Researcher: The target is small ribosomal subunit protein bS6 from a Halanaerobiaceae bacterium.

Target sequence: MTRLYETAFVLRPDLEEEARDALLERIKGIITDNQGEIVEVDVWGNKKLAYEINKYDTGFYVIMTFKGGTALVKELERNFRILDGVLRSLVINKEG

Starting nanobody: QVQLVESGGGLVQPGGSLRLSCAASRSFRHVLYMGWYRQAPGKERESVASHDLFGTTYYADSVKGRFTISRDNAKNTVYLQMNSLKPEDTAVYYCTTQYLSDSEPSWGQGTQVTVSS

The predicted pose of the binder on its target:
């Protein structure tokens, strides 16, 4: 069963542009490799954080909208927890 | 261009409680953080409590255990429950939000809290 999801995540601000782009492509690949469809990618860039995360006071914010099943969502969340360059993440079911 | 309207301030005795409210004219969707700052006379504005996009809550050391931030997304309202108030909590309290889409935070006009016997 495919549903519309949104994910917000924060990447380390000290990644070089090439490494950051590779990490973003890796995250997109998790979606596409698990029968997902990326609908929209909104790169908001560096923003000041309300508080320090792992000694960072800024973070690189990305919001992605995608379609997929619950298995994809679980795999995406698992990867967010282990990828070194991801400071924070959240996945929301937009359909309910 | 969010409008923020604070309410609930006033005069209270030491040890008393107040609940501040901040009504926003806009949904809290994609807000980086929302929270409360305060400014006492002759002092710089300081962060009191905040809640971020990911559900993490911050409190200044001076208010931990006494103040609680919360929100009601259906009413677009953020609250600050202030218990065990002390004279040093006397200040103008400001609501603030920062949306991802905005380059600068928005601020309310402030509500006065005075803790005095």
């Amino acid at each position: 069963m495919t549903r519309l999801y949104e994910t917000a995540f924060v990447l380390r601000p000290d990644l070089e542009e090439e490494a950051r782009d590779a990490l973003l492509e890796r995250i997109k690949g998790i979606i596409t490799d698990n029968q997902g469809e990326i609908v929209e990618v909104d790169v908001w860039g560096n923003k000041k954080l309300a508080y320090e995360i792992n000694k960072y006071d800024t973070g690189f914010y990305v919001i992605m909208t995608f379609k997929g099943g619950t298995a994809l969502v679980k795999e995406l969340e698992r990867n967010f927890r282990i990828l070194d360059g991801v400071l924070r993440s959240l996945v929301i079911n937009k359909e309910g | 261009q969010v409008q923020l309207v604070e309410s609930g301030g006033g005069l209270v005795q030491p040890g008393g409680s107040l609940r501040l409210s901040c009504a926003a004219s806009r949904s809290f969707r994609h807000v980086l953080y929302m929270g409360w700052y305060r400014q006492a006379p002759g002092k710089e504005r300081e962060s009191v409590a905040s809640h971020d996009l990911f559900g993490t809550t911050y409190y200044a050391d001076s208010v931990k255990g006494r103040f609680t931030i919360s929100r009601d997304n259906a009413k677009n309202t953020v609250y600050l429950q202030m218990n065990s108030l002390k004279p040093e909590d006397t200040a103008v309290y400001y609501c603030t939000t920062q949306y991802l889409s905005d380059s600068e935070p928005s601020w309310g006009q402030g509500t006065q809290v005075t803790v005095s016997s």

Modeller: All structures and binding effects here come from computation, not measurement.

Researcher: Numbering each chain sequentially, the first variant has Leu53→Phe and Phe54→Thr in the nanobody's CDR2. Leu53 rests on target Tyr61. Phe54 lies against target Ala8, Val10, Tyr61, Arg88, Ser89 and Leu90, and its backbone hydrogen-bonds to Arg88. What happens?

Modeller: Computed binding goes down, so the start remains the working design. The variant has no reliable placement on the target. Threonine probably cannot cover the broad patch under Phe54, though the bulkier residue at 53 may also contribute.

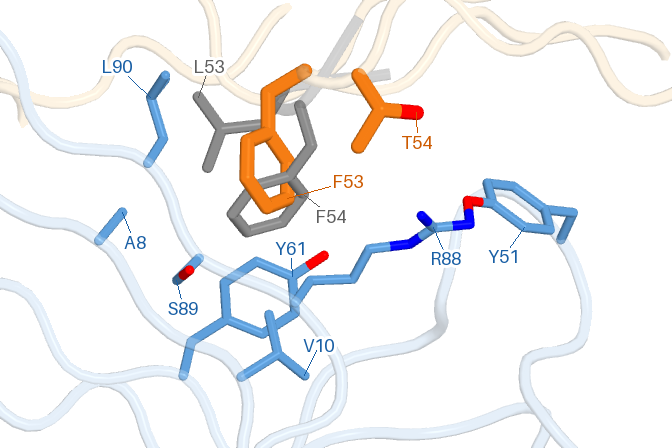
Phe54→Thr and Leu53→Phe near target Ala8, Val10, Tyr61 and Arg88, with old side chains gray, new ones orange and target residues blue. In every panel, a dashed line is a polar contact in that particular model; a bond that most other predictions lack is treated as absent in the text.

Researcher: Also in CDR2, what about Asp52→Glu with Thr56→Arg? Both original residues touch and hydrogen-bond to target Tyr51. Asp52 forms a salt bridge with target Arg88, and Thr56 hydrogen-bonds to it.

Modeller: The predicted effect is negative, and the binding geometry becomes uncertain. Glutamate keeps the charge but may overreach, while arginine could bring a repelling charge close to target Arg88.

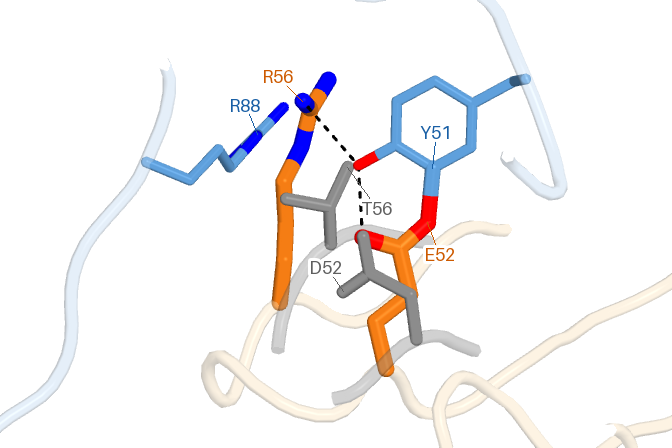
Thr56→Arg and Asp52→Glu beside target Tyr51 and Arg88.

Researcher: Take Ser50→Met in CDR2 and Leu100→Phe in CDR3. Ser50 only grazes target Ala50. Leu100 nestles against target Trp44, Tyr61 and Ile63, with a backbone hydrogen bond to target Lys47.

Modeller: This pair is predicted to destabilize the complex, and no trustworthy pose emerges. Both side chains grow, so crowding at either site is plausible.

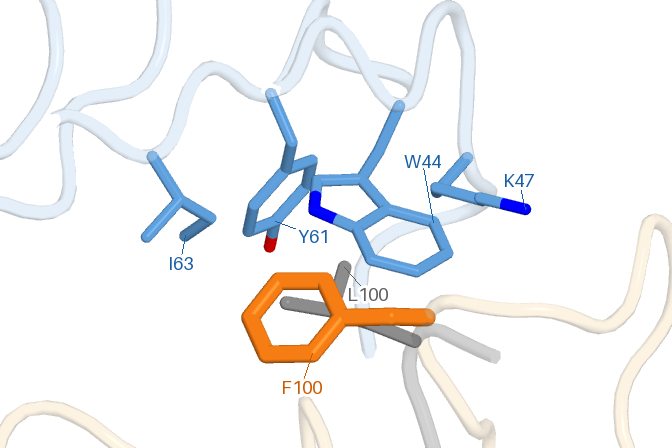
Leu100→Phe among target Trp44, Lys47, Tyr61 and Ile63.

Researcher: How about His30→Ser in CDR1 with Ser101→Thr in CDR3? His30 contacts target Glu6 and Ile63, hydrogen-bonding to the glutamate, and Ser101 touches target Trp44.

Modeller: Computed binding goes down, with the nanobody's position left unclear. Serine may be too short to span Glu6 and Ile63, but its effect cannot be separated from the threonine's.

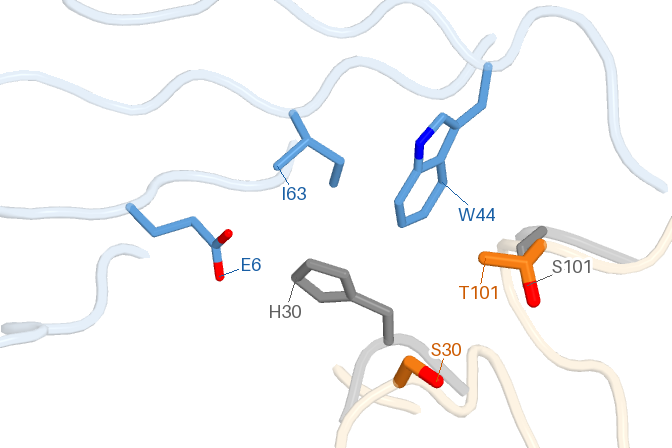
His30→Ser and Ser101→Thr with target Glu6, Trp44 and Ile63.

Researcher: Suppose CDR2 takes Asp52→Tyr and Phe54→Tyr. Asp52 pairs with target Arg88, and Phe54 covers the patch around target Ala8 and Val10.

Modeller: The predicted effect is strongly negative, and no dependable pose is found. Tyrosine at 52 cannot form the salt bridge, and at 54 it may push a hydroxyl into greasy surroundings.

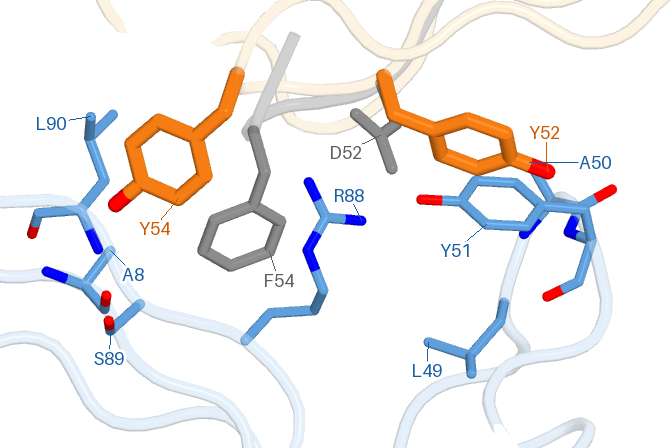
Phe54→Tyr and Asp52→Tyr, overlaid on the earlier design's pose, near target Ala8, Tyr51, Arg88 and Leu90.

Researcher: Next are Tyr33→His in CDR1 and Ser103→Asp in CDR3. Tyr33 leans on target Ala50, while Ser103 has no lasting contact with the target.

Modeller: Computed binding goes up, and this becomes the working design. His33 still touches Ala50, and Asp103 makes no stable contact. Two hydrogen bonds actually disappear, from the Phe54 backbone to target Arg88 and from Thr56 to target Tyr51. The contacts don't explain the gain.

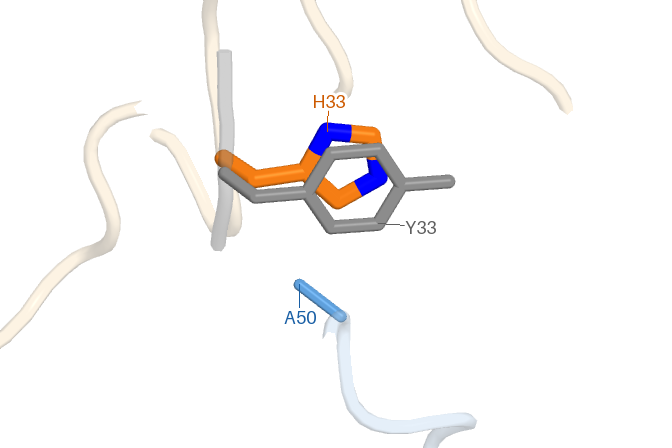
Tyr33→His next to target Ala50.

Researcher: On that design, consider Leu32→Tyr in CDR1 with Phe54→Leu. Both original residues touch target Tyr61, and Phe54's patch now includes target Phe9.

Modeller: They are predicted to destabilize the complex. Tyr32 adds contact with target Lys47, and there are packing gains elsewhere, but Leu54 reaches neither Phe9 nor Tyr61. Asp52 also loses its salt bridge to target Arg88. Leucine may be a poor replacement for the flat ring, or Tyr32 may shift the fit.

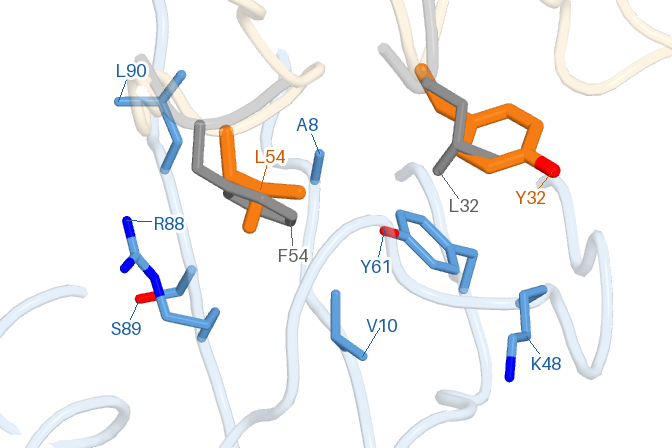
Phe54→Leu and Leu32→Tyr with target Ala8, Val10, Tyr61 and Arg88.

Researcher: What do Tyr58→Arg in CDR2 and Asp102→Glu in CDR3 do? Tyr58 lies against target Tyr51 and hydrogen-bonds to it. Asp102 has no consistent partner.

Modeller: Computed binding is essentially unchanged, so neither is kept. Arg58 still rests on Tyr51, without the hydrogen bond, and Glu102 just brushes target Lys47. That bond seems dispensable, perhaps because arginine also packs well against a ring.

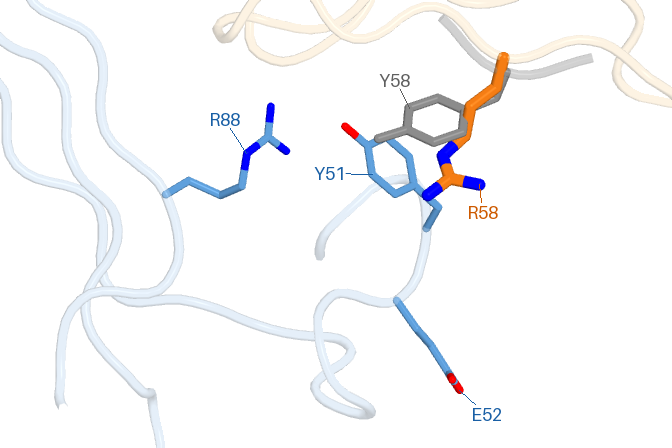
Tyr58→Arg near target Tyr51, Glu52 and Arg88.

Researcher: Another variant combines Leu53→Ala with Leu100→Phe. Both leucines touch target Tyr61, and Leu100 also meets target Trp44 and Ile63.

Modeller: Computed binding goes down sharply, and the variant cannot be placed with confidence. Both variants containing Phe100 behave poorly, which suggests the ring fits badly, although trimming Leu53 could also remove useful packing.

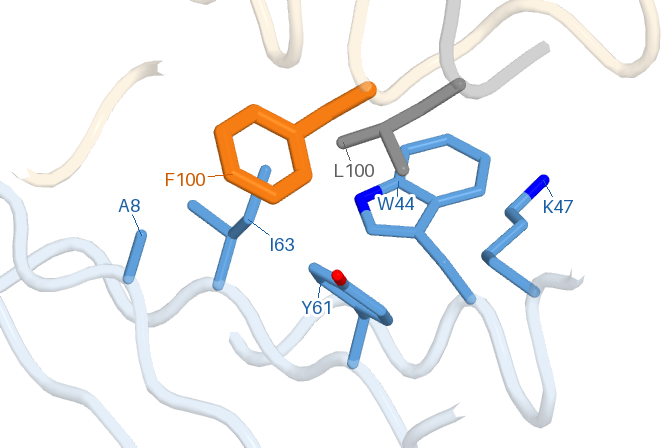
Leu100→Phe with target Trp44, Lys47, Tyr61 and Ile63.

Researcher: In CDR1, what of His30→Arg and Leu32→Ala? His30 hydrogen-bonds to target Glu6 and touches Ile63, while Leu32 sits on target Tyr61.

Modeller: The predicted effect is strongly positive, and both enter the working design. Arg30 forms a salt bridge with Glu6 and keeps the Ile63 contact, and Ala32 still touches Tyr61. The nanobody's Arg29 gives up its own bridge to Glu6, along with its unfavorable closeness to target Lys94. Leu53 gains target Ala8, and Gln98 and the Asp102 backbone engage target Lys47, while Ser101 eases off target Trp44. Better charge pairing and a less bulky residue at 32 may together let the loops settle.

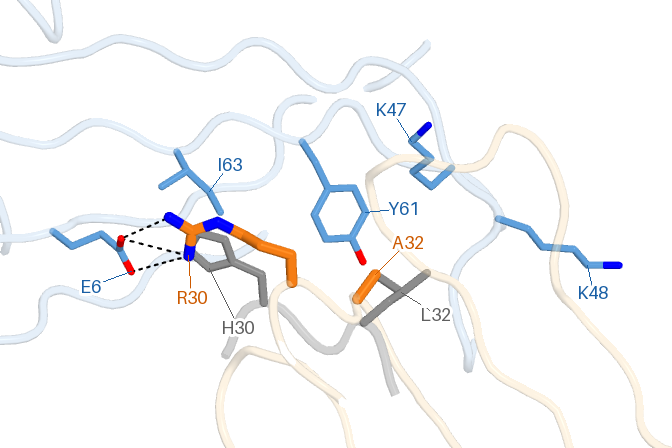
His30→Arg and Leu32→Ala near target Glu6, Lys47, Tyr61 and Ile63.

Researcher: From there, take Ser50→Gly and Phe54→Met. Ser50 skims target Ala50, and Phe54 spans the patch from target Val10 to Leu90.

Modeller: This is predicted to destabilize the complex greatly. Gly50 has no lasting contact, and Met54 misses both Val10 and Leu90. A flexible chain probably fills this site less well than a ring, though glycine might also loosen the nanobody's strand.

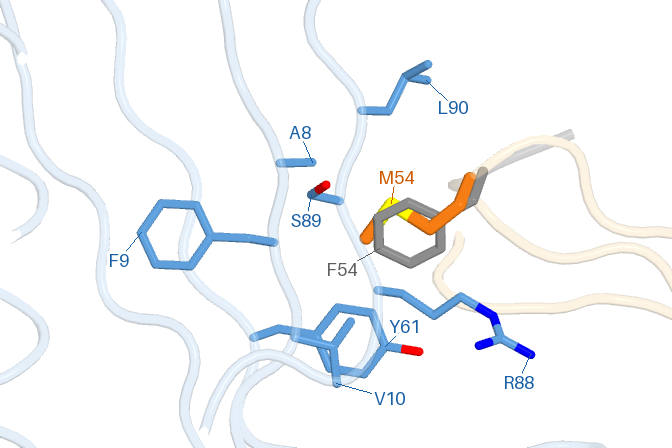
Phe54→Met against target Ala8, Phe9, Val10, Tyr61 and Leu90.

Researcher: And Arg30→Lys with Ala32→Thr? Arg30 bridges to target Glu6 and touches Ile63, and Ala32 meets target Tyr61.

Modeller: Computed binding goes down. Lys30 holds no steady contact, while Thr32 touches Tyr61 and target Lys47. Two framework residues gain hydrogen bonds to the target's Ala50 backbone, but His33 loses a hydrogen bond to the target's Lys48 backbone and its packing on Leu49. Positive charge alone seems insufficient at 30, and the branched threonine may displace neighboring His33.

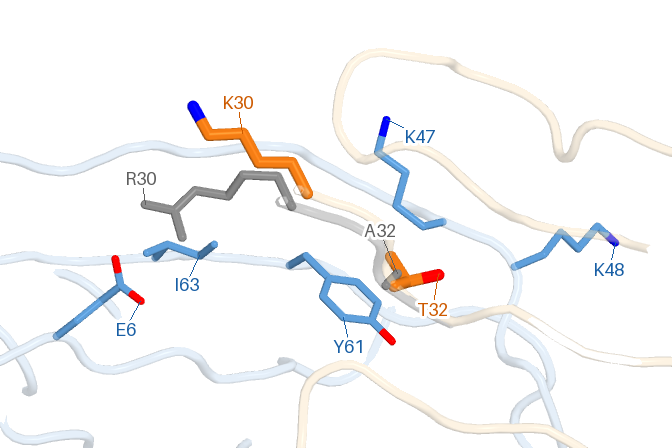
Ala32→Thr and Arg30→Lys near target Glu6, Lys47, Tyr61 and Ile63.

Researcher: Consider Asp52→Tyr with Asp102→Gly. Asp52 bonds to target Tyr51 and Arg88, and the Asp102 backbone hydrogen-bonds to target Lys47.

Modeller: The predicted effect is heavily negative, leaving no credible pose. Every variant replacing Asp52 has that problem, which suggests a short acid suits the site, though each also carries another mutation. Here glycine could make CDR3 floppier.

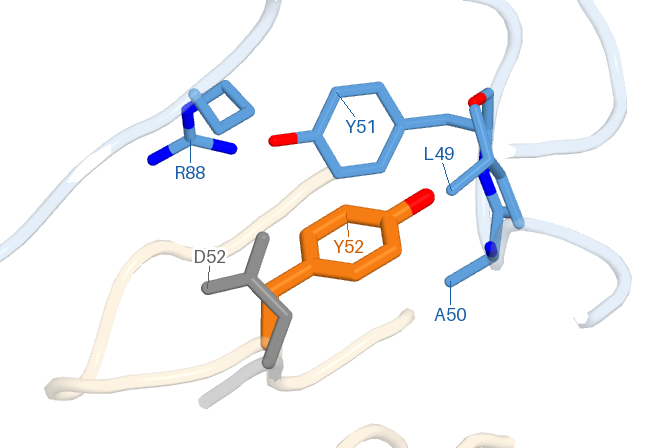
Asp52→Tyr, superimposed on the earlier design's pose, beside target Leu49, Ala50, Tyr51 and Arg88.

Researcher: What follows from Ser50→His and Leu100→Asn? Ser50 hardly meets target Ala50, whereas Leu100 contacts target Trp44, Tyr61 and Ile63.

Modeller: The pair is predicted to destabilize the complex. His50 packs against Ala50, whose backbone gains hydrogen bonds from the nanobody. Asn100 keeps Trp44 and the backbone bond to target Lys47, but loses Tyr61 and Ile63. Arg30 also lets go of target Glu6 and Ile63. A polar amide probably suits this hydrophobic surface poorly, and His50 may tilt the nanobody.

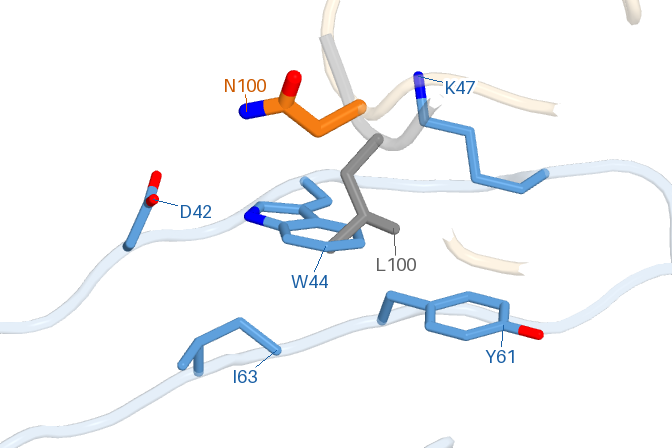
Leu100→Asn among target Trp44, Lys47, Tyr61 and Ile63.

Researcher: Now Arg30→Tyr and Leu53→Tyr. Arg30 engages target Glu6 and Ile63, and Leu53 touches target Ala8 and Tyr61.

Modeller: Computed binding goes down. Tyr30 retains Ile63 but has no salt bridge. Tyr53 hydrogen-bonds to Glu6 and contacts Ala8 and Ile63, leaving Tyr61. That neutral bond apparently does not repay the lost charge pair and altered packing.

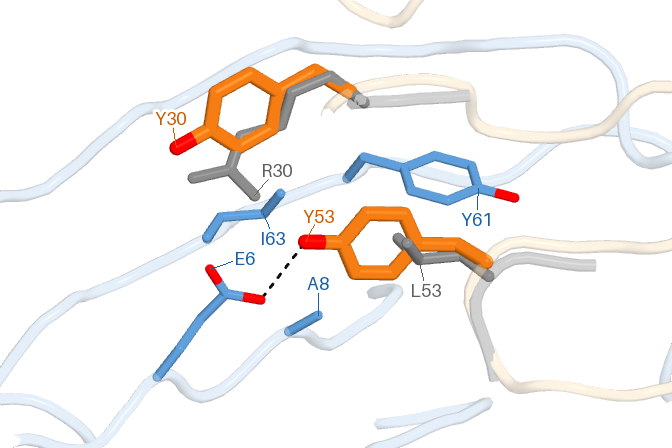
Leu53→Tyr and Arg30→Tyr with target Glu6, Ala8, Tyr61 and Ile63.

Researcher: How do Tyr58→Val and Ser101→Phe fare? Tyr58 rests on target Tyr51, and Ser101 only brushes target Trp44.

Modeller: The predicted effect is strongly negative. Val58 still meets Tyr51, Phe101 packs against Trp44, and Asp103 gains a salt bridge to target Lys47. However, Leu53 loses target Ala8 and Gln98 loses Lys47. The new ring may pull CDR3 out of position, or valine may cover Tyr51 too sparsely.

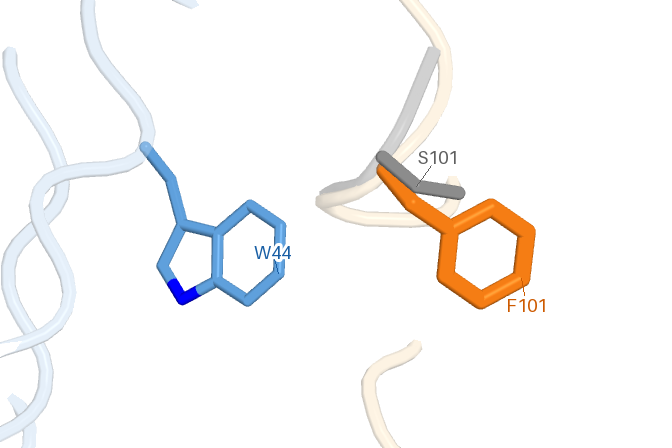
Ser101→Phe beside target Trp44.

Researcher: In CDR3, take Gln98→Thr with Asp102→Trp. Gln98 lies along target Lys47, to which the Asp102 backbone hydrogen-bonds.

Modeller: Computed binding goes down a long way. Trp102 preserves the backbone bond and Asp103 pairs with Lys47, but Thr98 no longer holds onto the target. Threonine is probably too short, and tryptophan adds bulk without any new packing on the target.

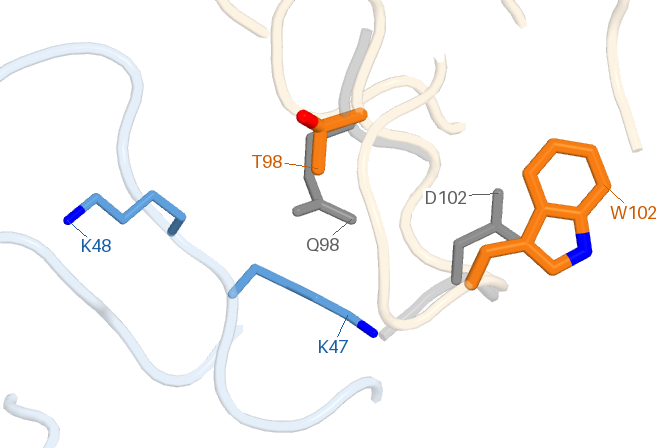
Asp102→Trp and Gln98→Thr near target Lys47 and Lys48.

Researcher: What about Tyr58→Arg together with Gln98→Tyr? Tyr58 contacts target Tyr51, and Gln98 contacts target Lys47.

Modeller: They are predicted to stabilize the complex, and both join the working design. Arg58 stays on Tyr51, while Tyr98 reaches target Lys48 as well as Lys47. An aromatic ring can lie well against the long carbon chains of lysines. Since the earlier variant with Arg58 is neutral, Tyr98 is the likelier contributor, though neither is tested alone.

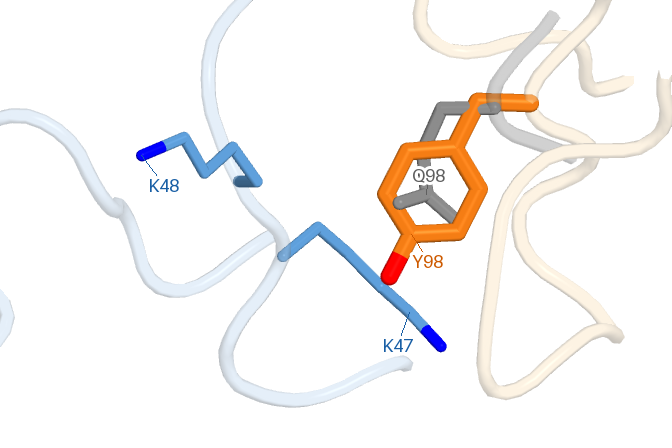
Gln98→Tyr beside target Lys47 and Lys48.

Researcher: And Arg58→Tyr with Tyr98→Pro? Arg58 rests on target Tyr51, and Tyr98 on target Lys47 and Lys48.

Modeller: Computed binding goes down steeply. Tyr58 touches Tyr51 as before, but Pro98 makes no lasting contact, and His33 loses its hold on target Lys48 and Leu49. Tyrosine at 58 is tolerated in earlier working designs, so proline is the likelier cause, removing the ring and perhaps bending CDR3.

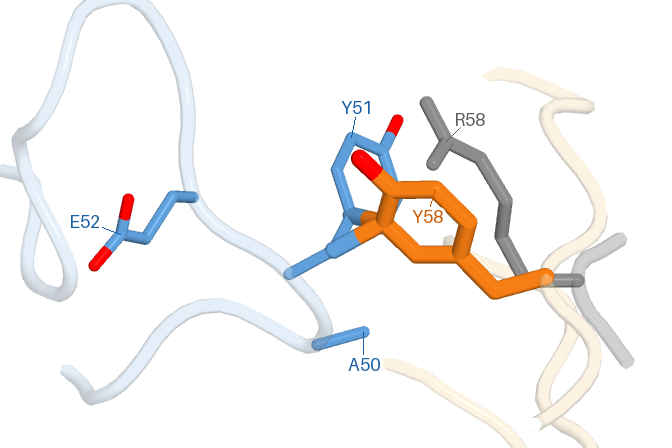
Arg58→Tyr near target Ala50, Tyr51 and Glu52.

Researcher: Which design comes out best overall?

Modeller: The one carrying His30→Arg, Leu32→Ala, Tyr33→His, Tyr58→Arg, Gln98→Tyr and Ser103→Asp. Its predicted binding is far better than the start's, and its interface is modelled with confidence.

Final nanobody: QVQLVESGGGLVQPGGSLRLSCAASRSFRRVAHMGWYRQAPGKERESVASHDLFGTTRYADSVKGRFTISRDNAKNTVYLQMNSLKPEDTAVYYCTTYYLSDDEPSWGQGTQVTVSS

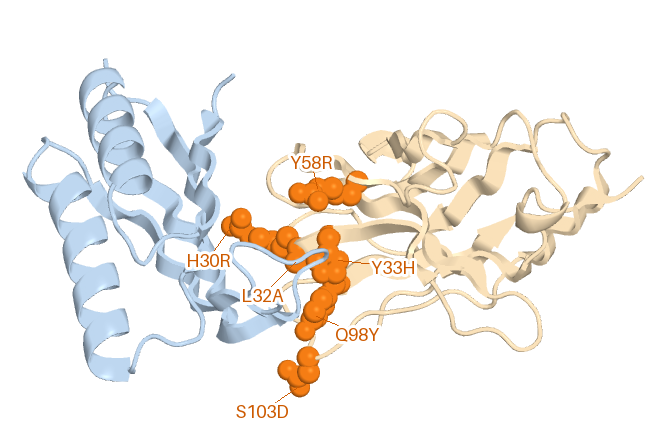
The whole final complex, with the target pale blue, the nanobody pale orange and the side chains that differ from the start as orange spheres.

Researcher: What does this target want from a binder?

Modeller: Because the mutations come in pairs, preferences at single positions are inferences. The predictions favor hydrophobic side chains fitted to the target's strands: Phe54 over the patch around Ala8, Val10 and Leu90, Leu53 on Ala8 and Tyr61, and Leu100 against Trp44, Tyr61 and Ile63. They favor two flanking salt bridges, from binder Arg30 to target Glu6 and from binder Asp52 to target Arg88, the latter supported by Thr56.

They also favor a small alanine at 32, histidine at 33 along target Lys48 to Ala50, and tyrosine at 98 against target Lys47 and Lys48. Either arginine or tyrosine at 58 can cover target Tyr51, and the backbone at 100 and 102 hydrogen-bonds to target Lys47.

The predictions argue against replacing Phe54, Asp52 or Arg30, even with similar residues, and against aromatic or polar substitutes for Leu100, or threonine or proline at 98. Extra contacts at the edge do not appear to compensate for disturbing these positions.